# Fitting a minibinder around an arginine and its neighbors

An arginine reaches out from a helix on our target, offering a positive charge to pair with and a long stem to lean on. The target is a Tr-type G domain-containing protein from Bacteroidota, possibly just one domain of it, and the binder is a 91-residue minibinder.

Target sequence: MEIIVLEGHSNKGKTTTIGLLHQILLQNGGTSTNKQPLGGDQNDFSDIVVNYKNLKIAIFTMGDNSTSISQAIVQYDSLGCNFFICSLSTGTPKIRAHNRINQYQNTRIQKTLSSQNISENQANNNDANQLFQLI

Starting binder: SRRAELDRLLAEVRRTLPPPFDASIERARRRVSDRGDLEQLRRALALPPEHRALALVQFFARFLPDADAPGADEAEIDEEERLIAEFVRAQ

Structure prediction before any mutation:
């Protein structure tokens, strides 16, 4: 399983960006199998997307809890997913999550922040397209 | 009552998951606190069998300690990960 990690501070558009990636996958022939909310106050979700390049692509947007991320990696690897796409918040060490991720071929993408020259929407779309190029 | 509904839902979880998950069920019994938690559990149990287990183990993960927290019980987290891997691969 290959792991793609979108890294950045909390509430900087990581969940929205991975949601955009999810839509890009569906627009390119992917099929959502079981999109589920992960609970809490954020719009975090999980899914397995199939049929894109004959891949089984796990999506897990909860990036604030090292235990939850490590467990999701174990779950989706055990299900035979080819890719695991997650977010990781950078406000705390996330030691267990990093240790688990580092057991796999992994790519770390830094969240683009909005500025006077780049809107939030443009930053999120650019990051989503960058993530998509890695699948 | 919310407690009675939780107990009923967790009895159904026990019929869905093997006995090694009893510790996970008891942890959820102690830590479920609001209507949102009950709704997530109800939604997971309403899923087809092939999706139900994944949703339930993701629900249990919410009630484990954060591994980054001081004094976190790494053995509890390790055991849950082991149970998940064994159970999911057997499906």

That arginine is the target's R96, and the binder's helix 5 meets it with E74, D78 and E81. Nearby, binder helices 4 and 5 lie against a target helix running from S66 to L79.

A script chooses the replacements, and each candidate is built on and compared with the template, the best design so far. All structures and binding effects here are model predictions, so experiments might show something different.

## Around target R96 and Q36

We begin with I77->A. In binder helix 5, I77 rests against the target's T67 and R96. Computed against the template, the replacement is strongly negative for binding. The candidate has no reliably placed complex to inspect, but alanine plausibly leaves a gap between those target residues.

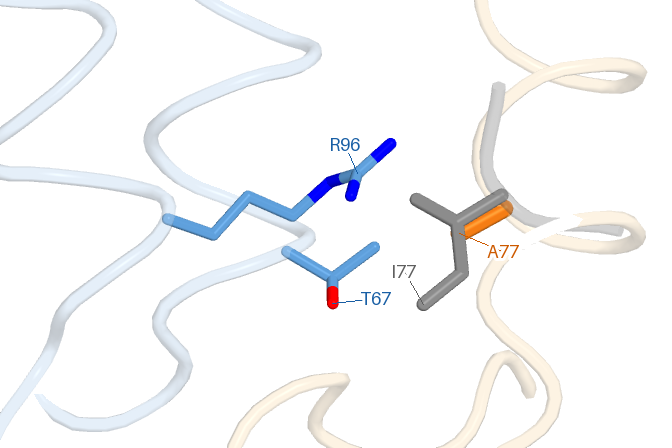
I77->A beside target T67 and R96, with the old side chain in gray, the new one in orange and target residues in blue. Dashes in these pictures mark polar contacts in a single prediction; only those that persist from model to model count as bonds in the text.

L47->A shortens a binder loop residue that lies against target Q36. As long as it is included, the binder is expected to underperform the template. Alanine only grazes target N34 and Q36. Binder R43 and A55 pick up contacts with Q36, but these apparently do not make up for the leucine's surface.

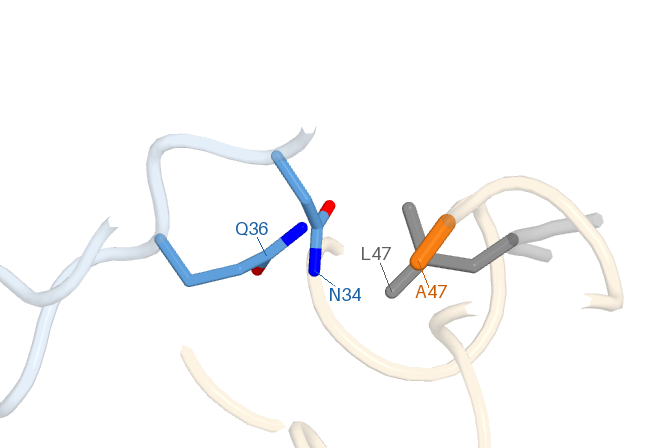
L47->A near target N34 and Q36.

D78->E lengthens a helix 5 acid that forms a salt bridge with target R96. Carrying it, the design is predicted to be a much weaker binder than the template. No dependable binding arrangement emerges. Since the charge is unchanged, the likely lesson is that the acid's reach matters, down to a single methylene group.

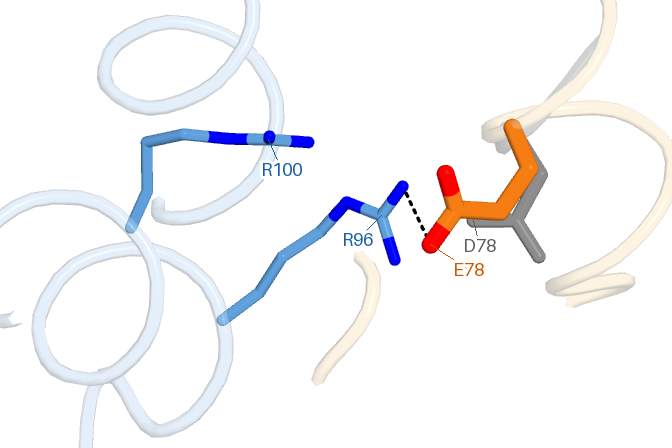
D78->E with target R96 and R100.

H51->N + A67->Q changes two binder loops. H51 touches target T33 and N34, while A67 leans on target R96 and hydrogen-bonds through its backbone to target T67. The predicted binding call for the pair is a large loss. The binder cannot be placed with confidence, so contacts offer no explanation, and neither replacement can be singled out.

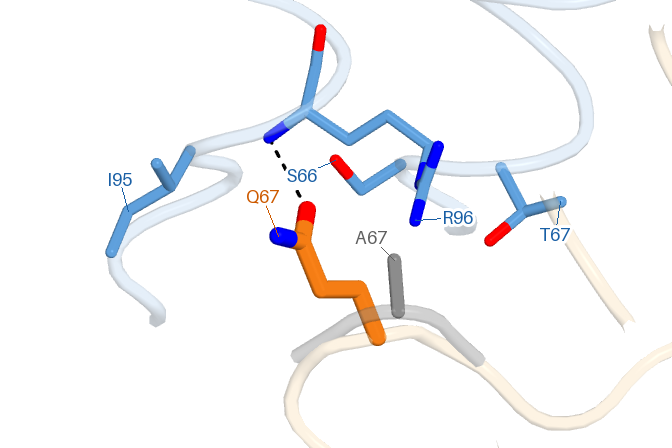
A67->Q among target S66, T67, I95 and R96.

D78->W trades the aspartate paired with target R96 for a large aromatic side chain. Here's what that does to the binder: it sharply lowers predicted affinity. Tryptophan hardly reaches R96 and cannot form the salt bridge, which is a likely cause. Farther along helix 5, contacts with target Q71 and S78 also disappear.

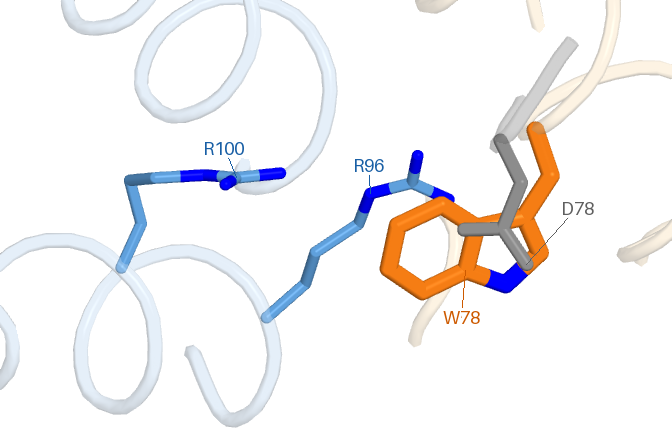
D78->W with target R96 and R100.

L47->Y + A67->G alters the leucine on target Q36 and the alanine on target T67 and R96. Modelled against the template, the pair is strongly negative for binding. Tyrosine touches target N34 and Q36 and hydrogen-bonds to the backbone of target K35. Glycine keeps the backbone bond to T67 but gives up the R96 contact. A looser loop could be the cost, though the tyrosine may also contribute.

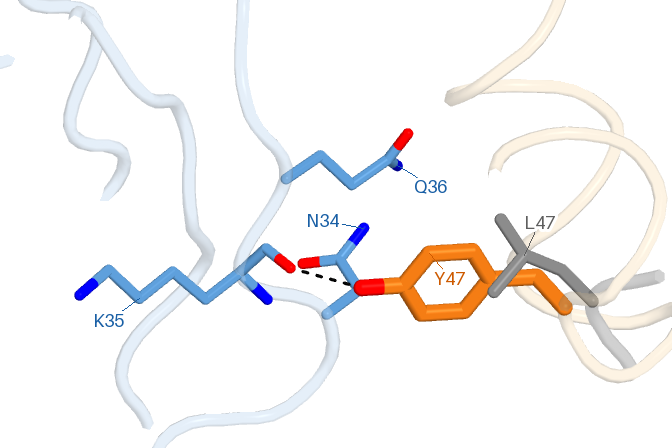
L47->Y alongside target N34, K35 and Q36.

D78->F + I84->H replaces the acid facing target R96 and an isoleucine lying across target Q71 and Q75. With both included, the binder is predicted to fall far short of the template. Phenylalanine rests on R96, and histidine hydrogen-bonds to Q71 but leaves Q75. Losing the salt bridge is a plausible cause, although the two effects cannot be separated.

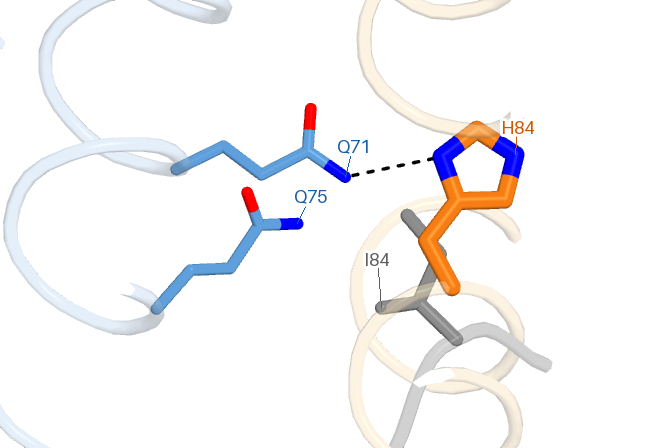
I84->H near target Q71 and Q75, with the old binder laid onto the new pose.

## Along the target helix from S66 to L79

E80->T changes a helix 5 glutamate that only brushes target Q71. Carrying it, the design is predicted to bind more weakly than the template, which is still the starting sequence. Threonine brushes Q71 too, so the contacts do not explain the result. Its lower preference for helices may play a part.

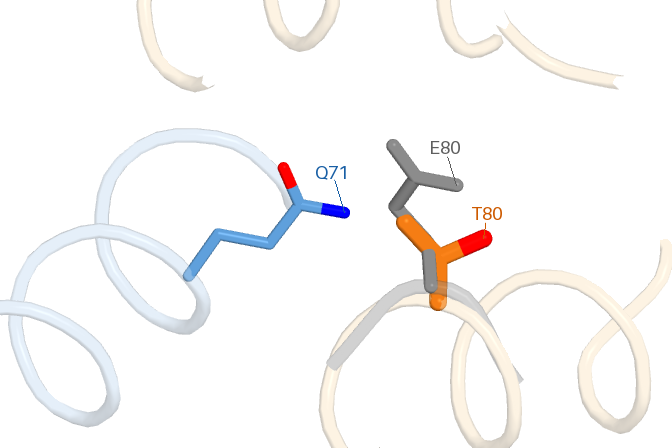
E80->T beside target Q71.

L54->H puts a polar ring in binder helix 4, where leucine sits against target Q75 and L79. The predicted binding call is a gain, and this candidate becomes the template. Histidine nestles against target Q75 and Y76 and hydrogen-bonds to both, while its backbone also bonds to Q75. Binder Q58 gives up its own bond to Q75. A ring that can both pack and hydrogen-bond seems to suit this amide and phenol better than a hydrocarbon does.

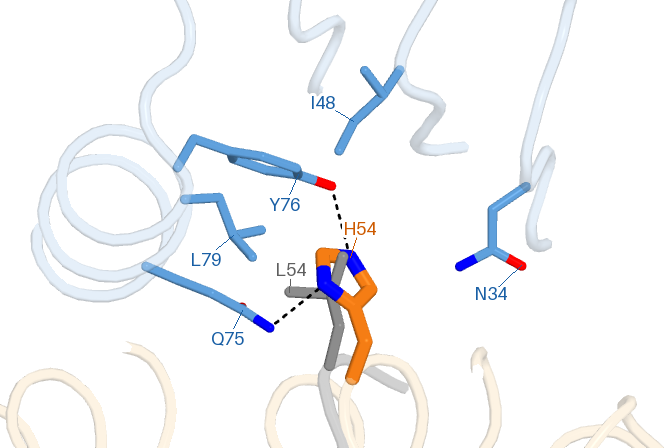
L54->H among target N34, I48, Q75, Y76 and L79.

D66->S falls in the binder loop between helices 4 and 5, where aspartate skims target N65 and T67. Its effect is to lower computed affinity substantially. Serine makes similarly faint contact, so the interface gives no clear reason. The aspartate may help shape the loop, whose backbone bonds to T67 on either side of it.

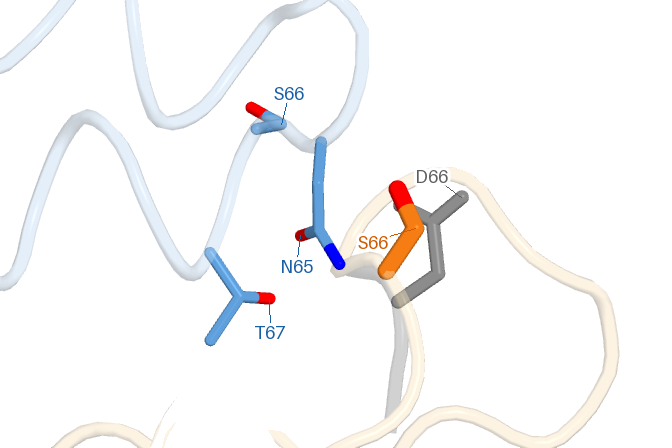
D66->S near target N65, S66 and T67.

F63->M + I84->V changes a helix 4 residue with no lasting target contact, along with the isoleucine on target Q71 and Q75. Computed against the template, the pair is positive for binding, and both replacements are carried forward. Methionine also makes no steady contact, and valine keeps Q75 while letting go of Q71. These contacts do not explain the gain, which might come from the binder's internal packing or an easier fit for the smaller valine.

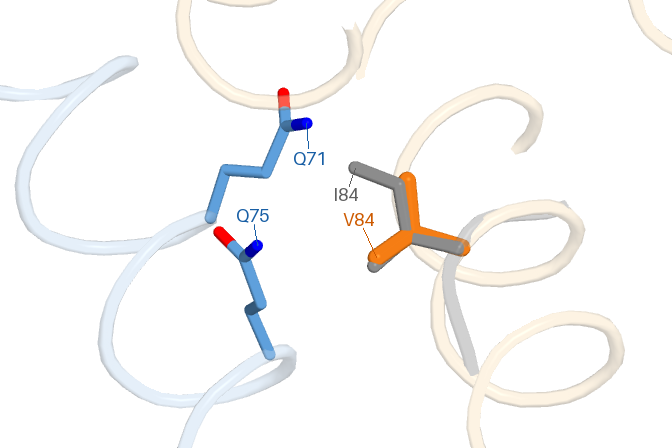
I84->V with target Q71 and Q75.

V57->L enlarges a helix 4 residue whose backbone, in the current template, hydrogen-bonds to target Q71. As long as it is included, the design is expected to outbind the template, so it is kept. Leucine preserves that bond and adds packing against target Q75. Its longer reach is a likely reason, perhaps helped by leucine's greater comfort in helices.

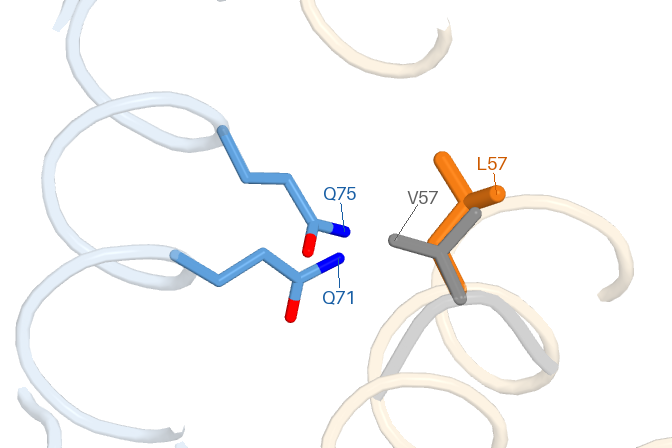
V57->L with target Q71 and Q75.

R62->V + D66->N removes two opposite charges from the binder. R62 lightly touches target L38, G39 and S68, and D66 does the same with target N65, S66 and T67. Carrying both, the design is expected to bind about as well as the template, which stays in place. Valine only grazes S68, and asparagine T67. Asparagine may mimic aspartate's shape better than serine does, or the two replacements may offset each other.

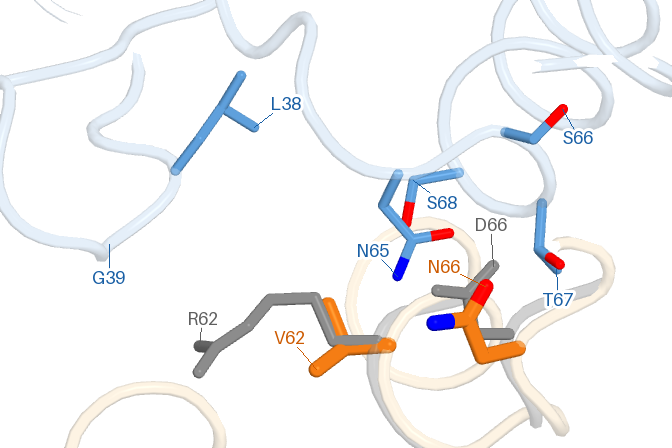
R62->V + D66->N near target L38, G39 and N65 through S68.

## Where helix 5 meets the target's arginines

E81->H replaces a glutamate that forms salt bridges with target R96 and R100, hydrogen-bonds to target S70 and rests on target Q71 and V74. The predicted binding call is a large loss. Histidine stays well connected, bonding to S70 and Q71 and touching V74, but the salt bridges are gone. Neutral contacts apparently cannot stand in for that negative charge.

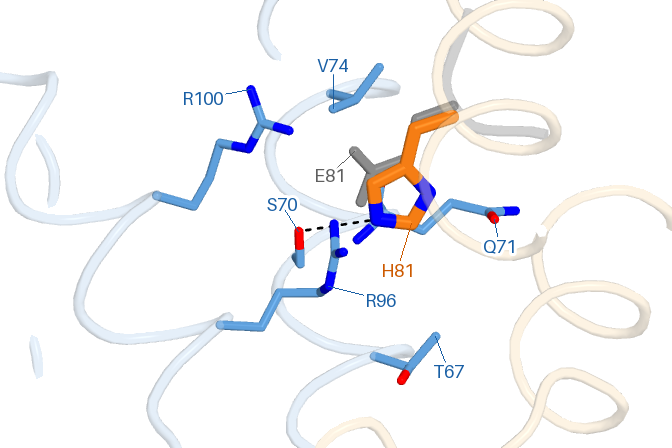
E81->H among target T67, S70, Q71, V74, R96 and R100.

I77->V trims a single carbon from the isoleucine against target T67 and R96. Here's what it does in the prediction: it lowers affinity steeply. Valine still touches both residues, but binder P65 and A67 lose their backbone hydrogen bonds to T67. Together with the alanine result, this suggests that isoleucine's full bulk helps seat the neighboring binder loop.

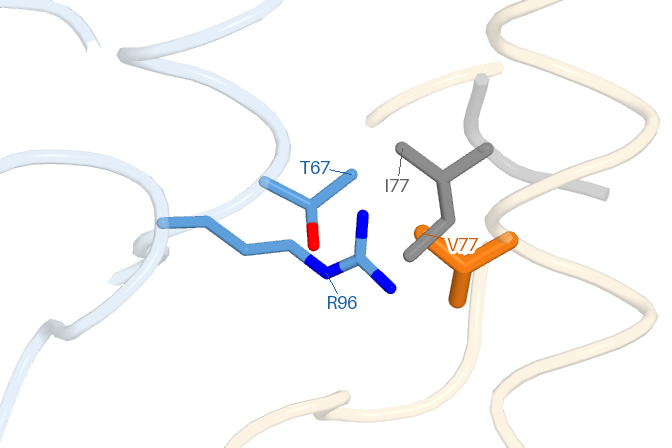
I77->V beside target T67 and R96.

## Against target Q71 and Q75

L57->A cuts back the leucine that lies on target Q75 and bonds through its backbone to target Q71. Modelled against the template, it is strongly negative for binding. Alanine scarcely reaches Q75, the Q71 bond disappears, and binder H54 loses its backbone bond to Q75. As with the comparison of valine and leucine, reach toward Q75 appears to matter.

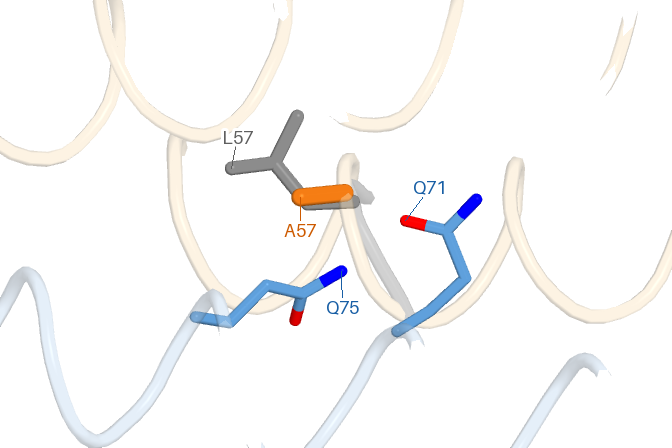
L57->A with target Q71 and Q75.

V84->L lengthens the helix 5 valine resting on target Q75. With it included, the binder is expected to trail the template by a wide margin. Leucine contacts target Q71 instead, binder H54 loses its side-chain hydrogen bonds to target Q75 and Y76, and binder L57 loses its bond to Q71. Leucine branches farther from the backbone than valine or isoleucine, and that shape may disturb how helix 4 sits.

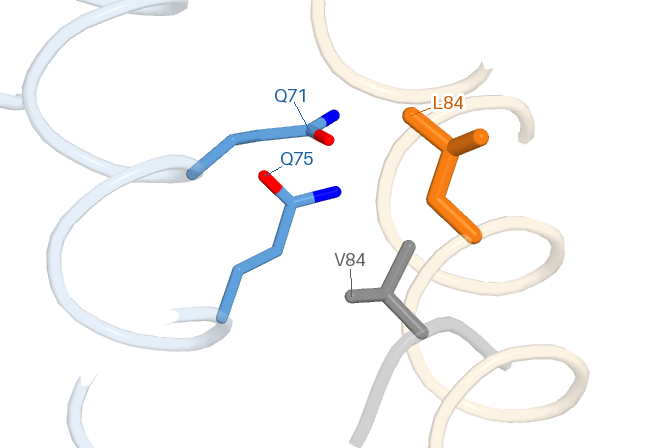
V84->L with target Q71 and Q75.

## The whole interface

The best design carries L54->H + V57->L + F63->M + I84->V. It is predicted to bind far better than the start, with a confidently modelled interface.

Final binder: SRRAELDRLLAEVRRTLPPPFDASIERARRRVSDRGDLEQLRRALALPPEHRAHALLQFFARMLPDADAPGADEAEIDEEERLVAEFVRAQ

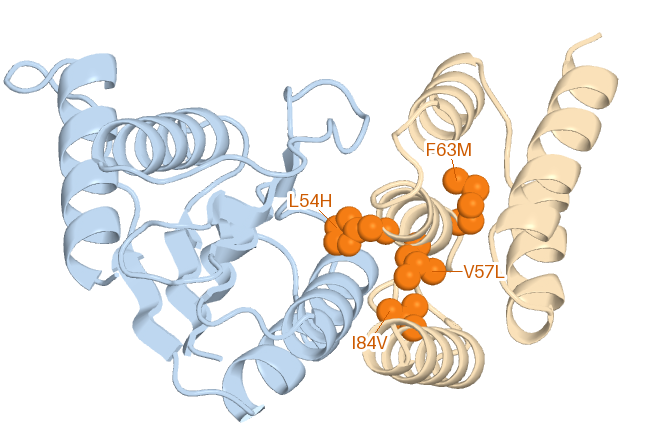
The final complex, with the target in pale blue, the binder in pale orange and side chains that differ from the start as orange spheres.

Around the target's arginines, the predictions favor well-placed acids: binder D78 on R96, and binder E81 spanning R96 and R100. Binder E74 also pairs with R96, though no candidate tests it. Beside them, the favored residue at binder position 77 is isoleucine, next to a loop whose backbone bonds to target T67.

Along target Q71, Q75 and Y76, the predictions favor a hydrogen-bonding histidine at binder position 54 and a leucine long enough to reach Q75 at 57. At 84, compact valine is preferred to leucine, though its advantage over isoleucine is seen only together with binder M63. At the edge of the site, binder position 47 does better with leucine than alanine against target Q36.

The predictions argue against shrinking binder positions 57 or 77, lengthening the acid at 78, or trading the acids at 78 and 81 for rings. They also disfavor serine at 66 and threonine at 80, so even binder positions that hardly meet the target should not be assumed free to change.